# A nanobody against a PadR family regulator

The target was a DNA-binding PadR family transcriptional regulator from Micromonosporaceae.

Target sequence: MSGPKLRVTPDVARLLQEFLQEPTQPRYGYDLMASTGFPSGKIYPMFAKLVAAEWLVKERENIDPAAEGRPVRHFYRINPDMIAVVRQELAALSQYIAPRPATALRPGFGHA

Starting nanobody, numbered sequentially along the chain: EVQLVESGGGLVQAGGSLRLSCVASGIIFSDGIMAWYRQPPGNERDWVATIIGDGEDYADSVKGRFTVSRDNAKNTLYLQMNSLEPEDTATYYCWDDDNVIWGQGTLVTVSS

Computed backbone of the complex, before any changes:
Amino acid sequence: MSGPKLRVTPDVARLLQEFLQEPTQPRYGYDLMASTGFPSGKIYPMFAKLVAAEWLVKERENIDPAAEGRPVRHFYRINPDMIAVVRQELAALSQYIAPRPATALRPGFGHA
Amino acid sequence: EVQLVESGGGLVQAGGSLRLSCVASGIIFSDGIMAWYRQPPGNERDWVATIIGDGEDYADSVKGRFTVSRDNAKNTLYLQMNSLEPEDTATYYCWDDDNVIWGQGTLVTVSS
Repeated sequence: MSGPKLRVTPDVARLLQEFLQEPTQPRYGYDLMASTGFPSGKIYPMFAKLVAAEWLVKERENIDPAAEGRPVRHFYRINPDMIAVVRQELAALSQYIAPRPATALRPGFGHA
Repeated sequence: EVQLVESGGGLVQAGGSLRLSCVASGIIFSDGIMAWYRQPPGNERDWVATIIGDGEDYADSVKGRFTVSRDNAKNTLYLQMNSLEPEDTATYYCWDDDNVIWGQGTLVTVSS
């Protein structure tokens, strides 16, 4: 299997579950902050590690922010070549961890 | 190639203030995600603050005392640190999400 080995912690697993719900759909960073409850300082390094492991692909919108009247967004999608690896790792982890609610439990992300 | 260089660190009495700068050489996105982290002596790197587009996010330990900002015309990220405490002693690092790069760090020592 391609891609570097990485440790799947419960927090990384929670984030990966968001991607696996609709694996072909791009996901935006602060939408994922809201759904997971993770602060920016936690979630963005996790994105960087997952991109380095080639589990995620990172993309930036190709728009002109002045013409669109809004900032360019950053988004991620699961690497389709790695879906089987990701599912296998999550299945292994779920044997030792009770299921948790999908909703974020922490109010007060740094933006919203 | 993008490089980040932090400056502004030094020795300061508890209760004092410092302003850190992180100058980017090369192209960074004006609406991109940048952050400050710190590594206390003998400890792991901790998140401090993130700037995301027009928004900001802070670690609980620095809320109300630290302010992150940027000047896109100067390619510079700032961290204004007020009411410094000995626990703020650390090497402070700048991080850019889009290029996935760290600066070299600048040492802040807060004496009691």

Every structure and binding effect here is a model prediction, and experiments might show something different.

## CDR1 and the surrounding contacts

We began with F29L and I33L together, and predicted binding suffered. In the starting design, which was our baseline, the binder's F29 lay against target R60 and its I33 against target Y44. The mutant could not be placed on the target with confidence. Either the lost aromatic ring or the shifted branch at position 33 could have spoiled the fit.

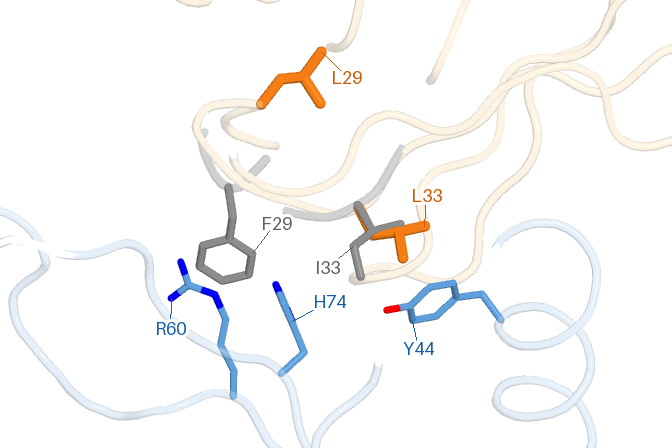
F29L and I33L laid onto the earlier pose near target Y44, R60 and H74, with old side chains gray, new ones orange and target residues blue. These views use one predicted model apiece and draw its polar contacts as dashes; a bond that most other predictions lack is treated as absent in the text.

With I33P in place, the binder was predicted to hold the target more loosely. No reliable pose emerged to replace the one with isoleucine on target Y44. Proline restricts the backbone and removes an amide hydrogen, which may have distorted this end of CDR1.

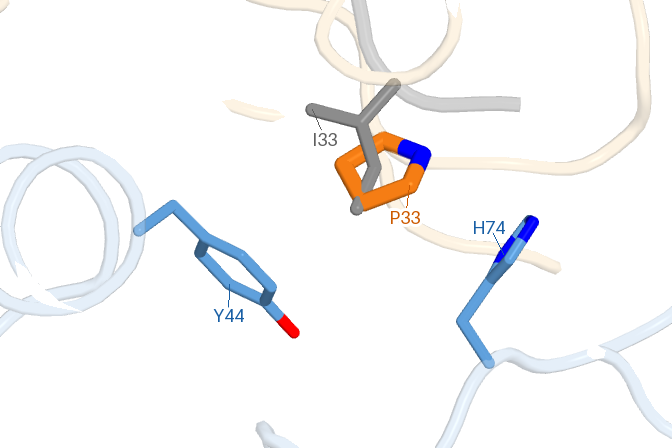
I33P beside target Y44 and H74.

Next we looked at D57Y with D98W, and the predicted call was reduced binding. In CDR2, D57 had hydrogen-bonded to the backbone and side chain of target S40. In CDR3, D98 had formed a salt bridge with target K58 and a hydrogen bond with H74. Bulky aromatics would struggle to reproduce those bonds, but with both changed and the pose uncertain, neither could be singled out.

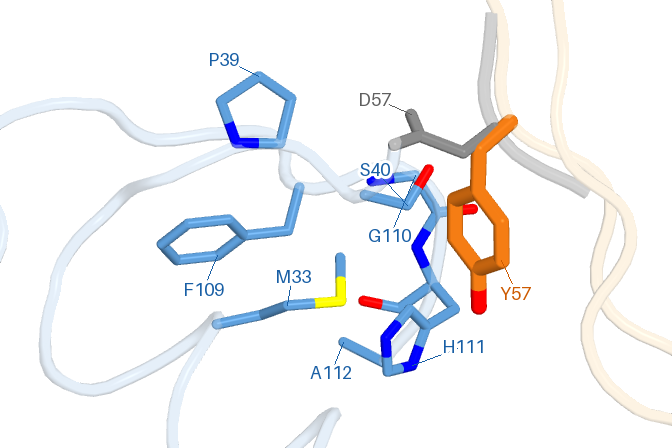
D57Y laid onto the earlier pose, with target M33, P39 and S40 among the residues drawn.

Carrying I33H, the binder was expected to attach less firmly. Again the model found no convincing arrangement. A broad, polar ring was presumably a poor substitute for the compact hydrocarbon that had rested on target Y44.

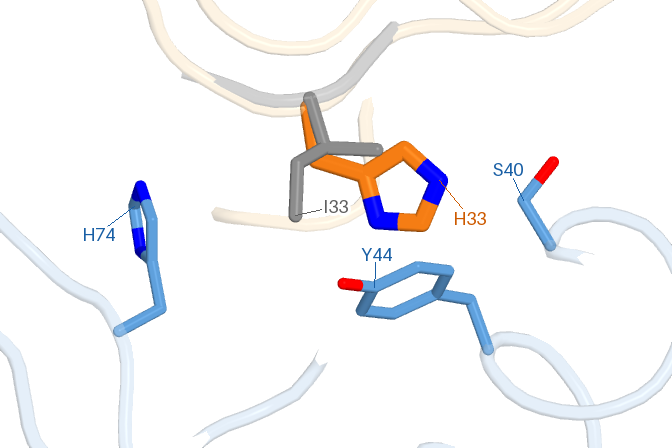
I33H with target S40, Y44 and H74.

D31L probably left the binder holding on about as tightly, by the model's estimate. The aspartate in CDR1 had made a salt bridge to target R60, a hydrogen bond to the V72 backbone and a contact with P71. Leucine only grazed target P65 and V72, so those attractive-looking bonds apparently contributed little overall.

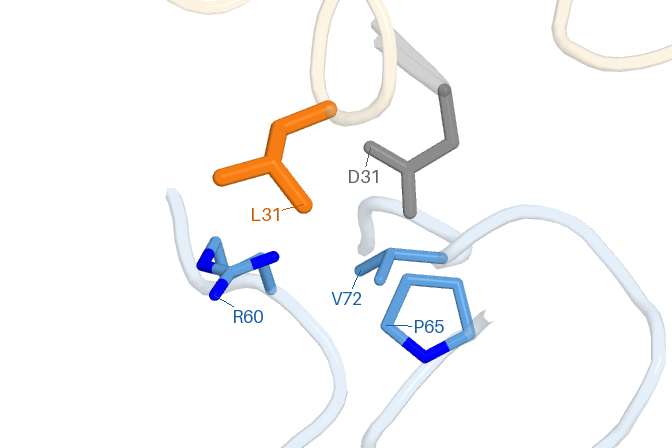
D31L near target R60, P65 and V72, with the old binder laid onto the new pose.

As for I33T, predicted binding was essentially unaffected, and the baseline stayed. Threonine sat against target Y44 as isoleucine had. Both branch at the beta carbon, which hinted that shape mattered here.

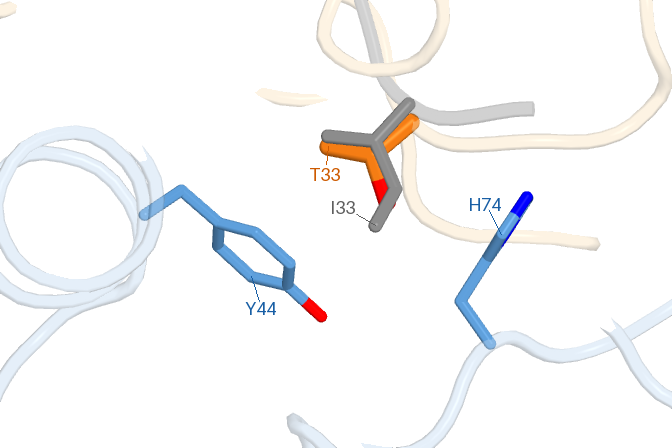
I33T next to target Y44 and H74.

With D31N, the binder was modelled to bind much as before. Asparagine kept the contact with target P71 but lost the bonds to R60 and V72. Like leucine, it suggested that the charge at position 31 was dispensable.

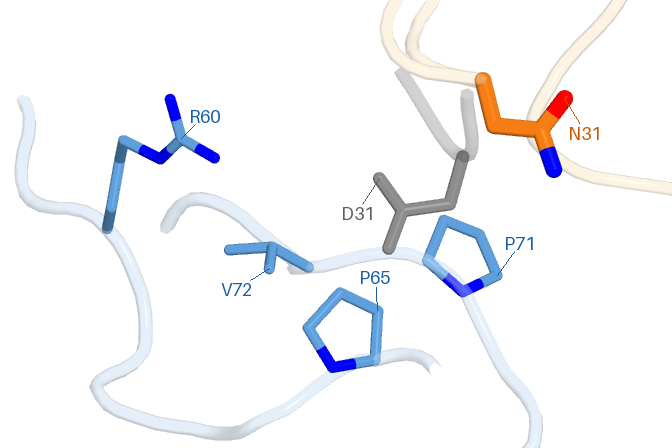
D31N among target R60, P65, P71 and V72.

We then looked at I33V, where the predicted call was enhanced binding, and this mutant became the baseline. Valine still rested on target Y44, so the contacts alone did not explain the gain. It may have fitted more comfortably, being shorter than isoleucine, still beta-branched and free of threonine's polar hydroxyl.

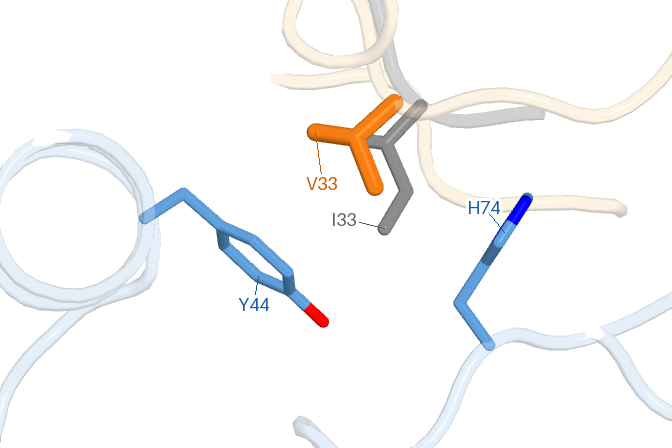
I33V alongside target Y44 and H74.

## Around target Y44 and K58

Carrying G53L and W95Y, the binder was predicted to attach less firmly. In CDR2, leucine reached target P71 and R73, where glycine had only brushed P71. In CDR3, however, tryptophan's packing on target Y44 and P45 gave way to glancing tyrosine contacts with those residues and A48. Losing the larger ring may have outweighed the new packing, though the mutations were not tested separately.

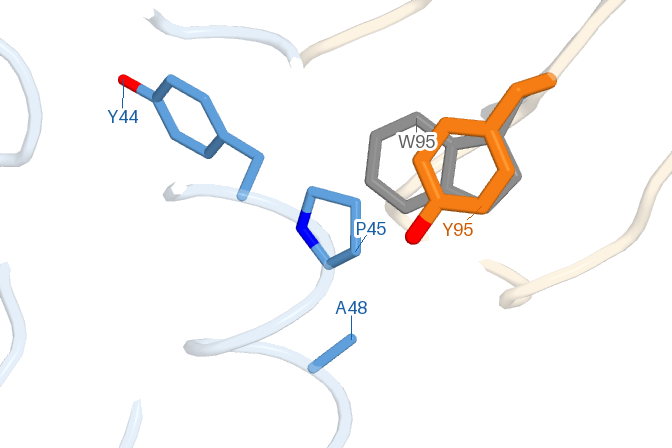
W95Y near target Y44, P45 and A48.

The pair D31G and V33P probably left the binder holding the target far less tightly, according to the model. The baseline had D31 bonded to target R60 and V72, and V33 against Y44, while the mutant had no trustworthy pose. Proline at 33 had already lowered predicted binding on its own, making it the likelier cause.

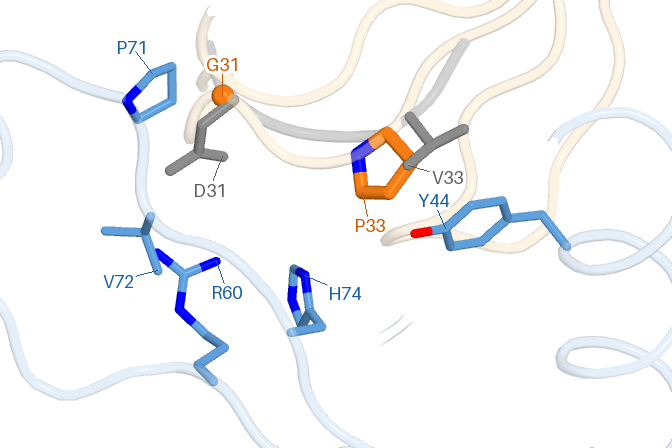
D31G and V33P with target Y44, R60, P71, V72 and H74.

When it came to V33L with T50N, predicted binding suffered badly. V33 had lain on target Y44, and T50 in CDR2 had both touched and hydrogen-bonded to target S40. The mutant's position on the target was unresolved. Both replacements were larger and lacked a beta branch, so either might have crowded this patch.

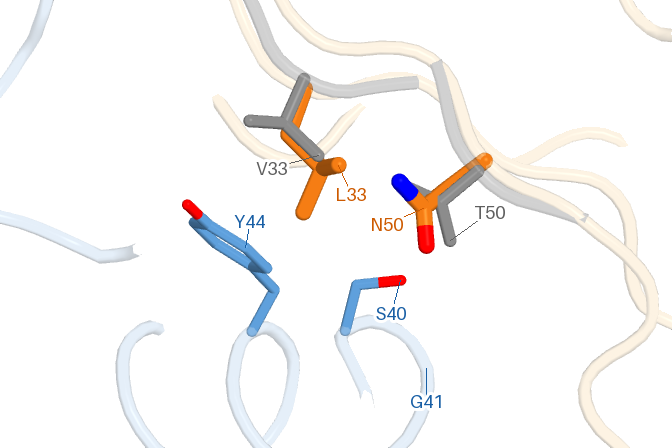
V33L and T50N laid onto the earlier pose by target S40, G41 and Y44.

Once D31G and D97Q were introduced, the binder was predicted to bind far more tightly, and both entered the baseline. Glycine gave up the bonds to target R60 and V72, and merely skimmed P71, V72 and H74. In CDR3, the salt bridge from D97 to target K58 was replaced by glutamine hydrogen bonds to K58, Y76 and the Y44 backbone, plus packing on Y44.

Glutamine reaches farther than aspartate and can both donate and accept hydrogen bonds, which plausibly let it link the target's helix to the neighbouring strands. That was an appealing explanation, but no mutant isolated D97Q, so the gain belonged to the pair.

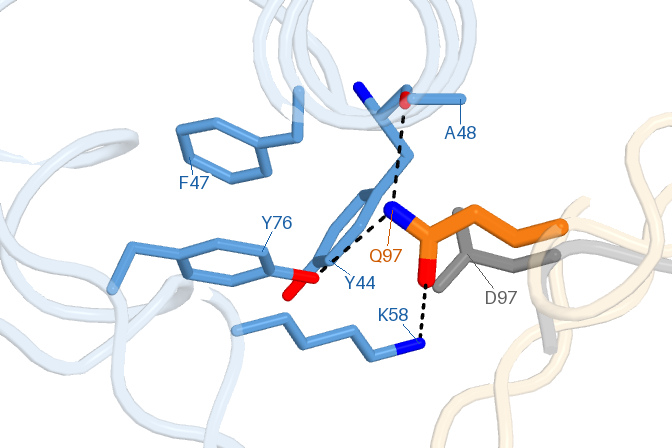
D97Q among target Y44, F47, A48, K58 and Y76.

We looked at Q97Y next, and the predicted call was sharply reduced binding. The model could no longer settle on a pose. A rigid ring with a hydroxyl at its tip was unlikely to reproduce the amide's bonds to target Y44, K58 and Y76.

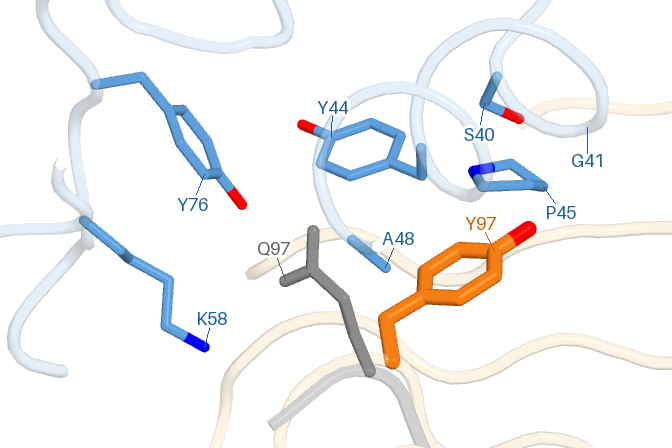
Q97Y with target Y44, K58, Y76 and nearby residues.

## CDR2, CDR3 and the edges of the site

Carrying I52F, the binder was expected to attach less firmly. Isoleucine had packed against target Y30 and Y44, with a backbone hydrogen bond to Y30. Phenylalanine kept Y44 but traded Y30 for target M33 and S40, and the binder's D54 lost its contact with target P71. The larger ring seemed to have nudged CDR2 out of place.

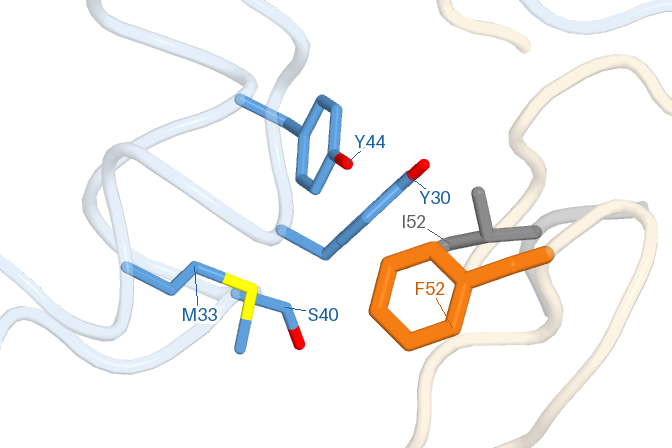
I52F among target Y30, M33, S40 and Y44.

G53D probably left the binder holding the target more tightly, in the model's view, and it joined the baseline. Where glycine had hardly reached target P71, aspartate lay against R73 and hydrogen-bonded to the backbone and side chain of H74. A short acidic group plausibly suited this basic, polar edge, enough to offset the binder's Q97 no longer packing on target Y44.

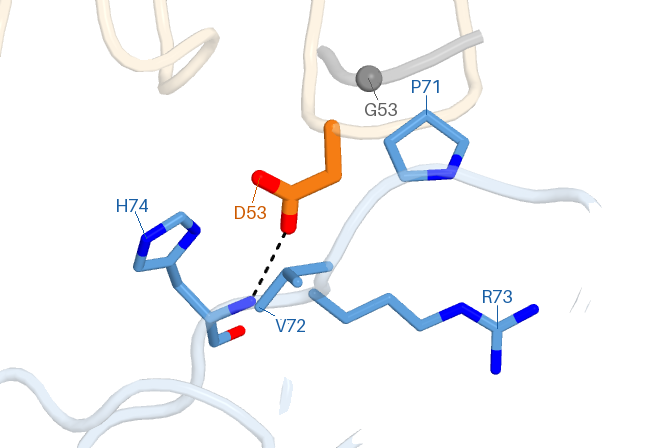
G53D beside target P71, V72, R73 and H74.

In the case of I52E with D98E, predicted binding suffered greatly. E52 still touched target Y44 and added a hydrogen bond to it, while E98 preserved the salt bridge to target K58. Elsewhere, the binder's T50 gained contact with Y44, but its framework residues Y37 and W47 stopped packing on target G41 and P39, respectively. Burying a charge at 52 or lengthening the side chain at 98 may have shifted the binder.

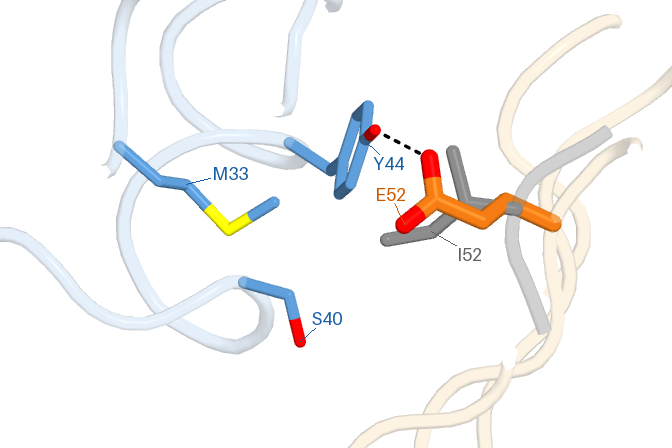
I52E near target M33, S40 and Y44.

With I52L and W95F in place, the binder was predicted to bind far more loosely. I52 and W95 had both rested on target Y44, with W95 also covering P45, and the mutant yielded no dependable pose. Both substitutions kept their hydrophobic character, suggesting that this surface needed particular shapes at one or both positions.

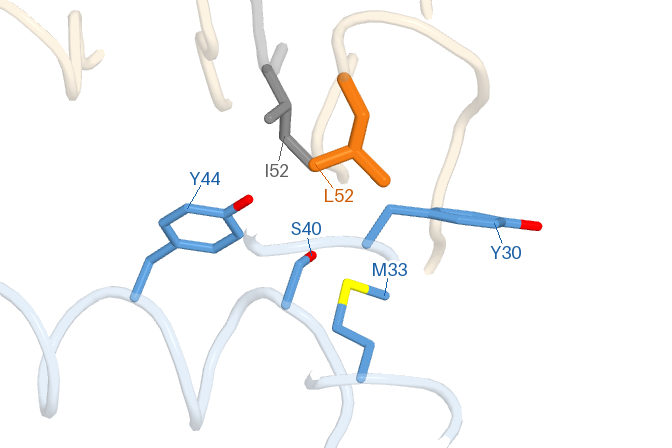
I52L with target Y30, M33, S40 and Y44.

We looked at V100D, and the predicted call was no real change in binding, so the baseline stood. The CDR3 valine had scarcely met target A48, whereas aspartate formed a salt bridge with target K49. An ion pair at the rim may have gained little over the interactions both charges could make with water.

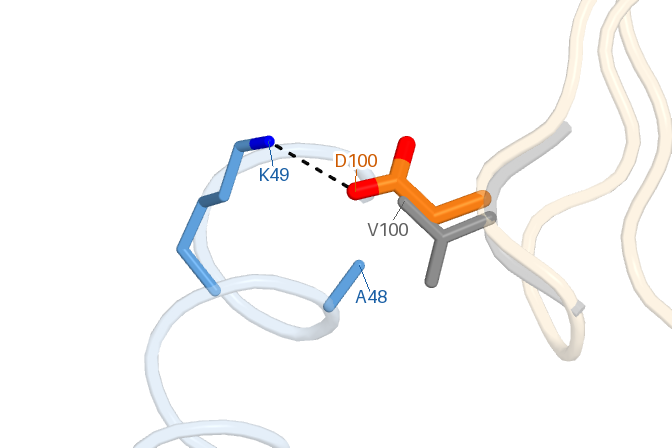
V100D near target A48 and K49.

Carrying G55H, the binder was expected to attach with about equal firmness, and the mutation was not kept. The CDR2 glycine had made no consistent contact, while histidine lay against target Y28 and Y30. The binder's D57 also gained contact with target M33, but its Y37 stopped packing on target G41, so gains and losses may have cancelled.

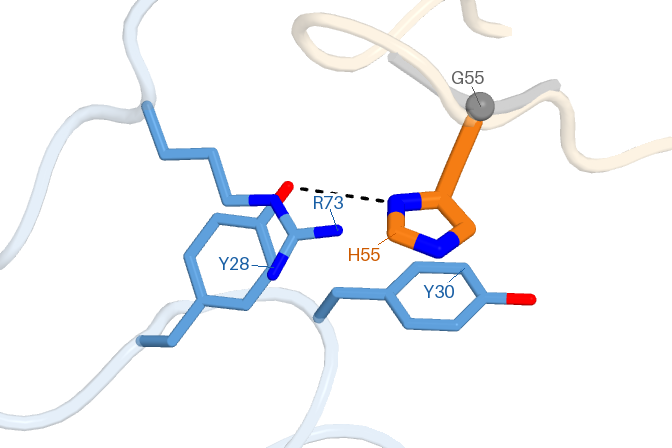
G55H with target Y28, Y30 and R73.

## The whole interface

The best design overall carried D31G, I33V, G53D and D97Q. Its predicted binding was far better than that of the starting nanobody, and its interface was modelled with confidence.

Final sequence: EVQLVESGGGLVQAGGSLRLSCVASGIIFSGGVMAWYRQPPGNERDWVATIIDDGEDYADSVKGRFTVSRDNAKNTLYLQMNSLEPEDTATYYCWDQDNVIWGQGTLVTVSS

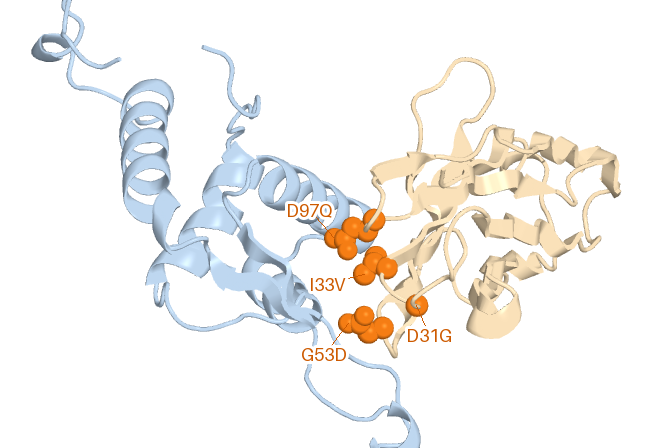
The final complex, with the target pale blue, the binder pale orange and the side chains that differ from the start as orange spheres.

So what did this target want? The predictions favored closely fitted hydrophobic groups around target Y44, supplied by the binder's V33, I52 and W95. Position 33 did best with small, beta-branched valine. Every mutant that replaced I52 or W95 lost predicted binding, although only I52F was tested alone.

Around that centre, the predictions favored well-placed polar groups. The binder's Q97 bonded to target Y44, K58 and Y76, and D98 paired with K58. Short acids at 53 and 54 met the target loop, with D53 bonding to H74 and D54 pairing with R73. T50 and D57 held target S40, while framework Y37 and W47 covered the patch at target P39 and G41.

The predictions argued against proline or histidine at 33, phenylalanine at 52 and tyrosine at 97. Leucine at 33 and aromatics at 57 and 98 also appeared unfavorable, but only in paired mutations. The salt bridge from position 31 was dispensable, and extra contacts from 55 and 100 brought no clear predicted benefit.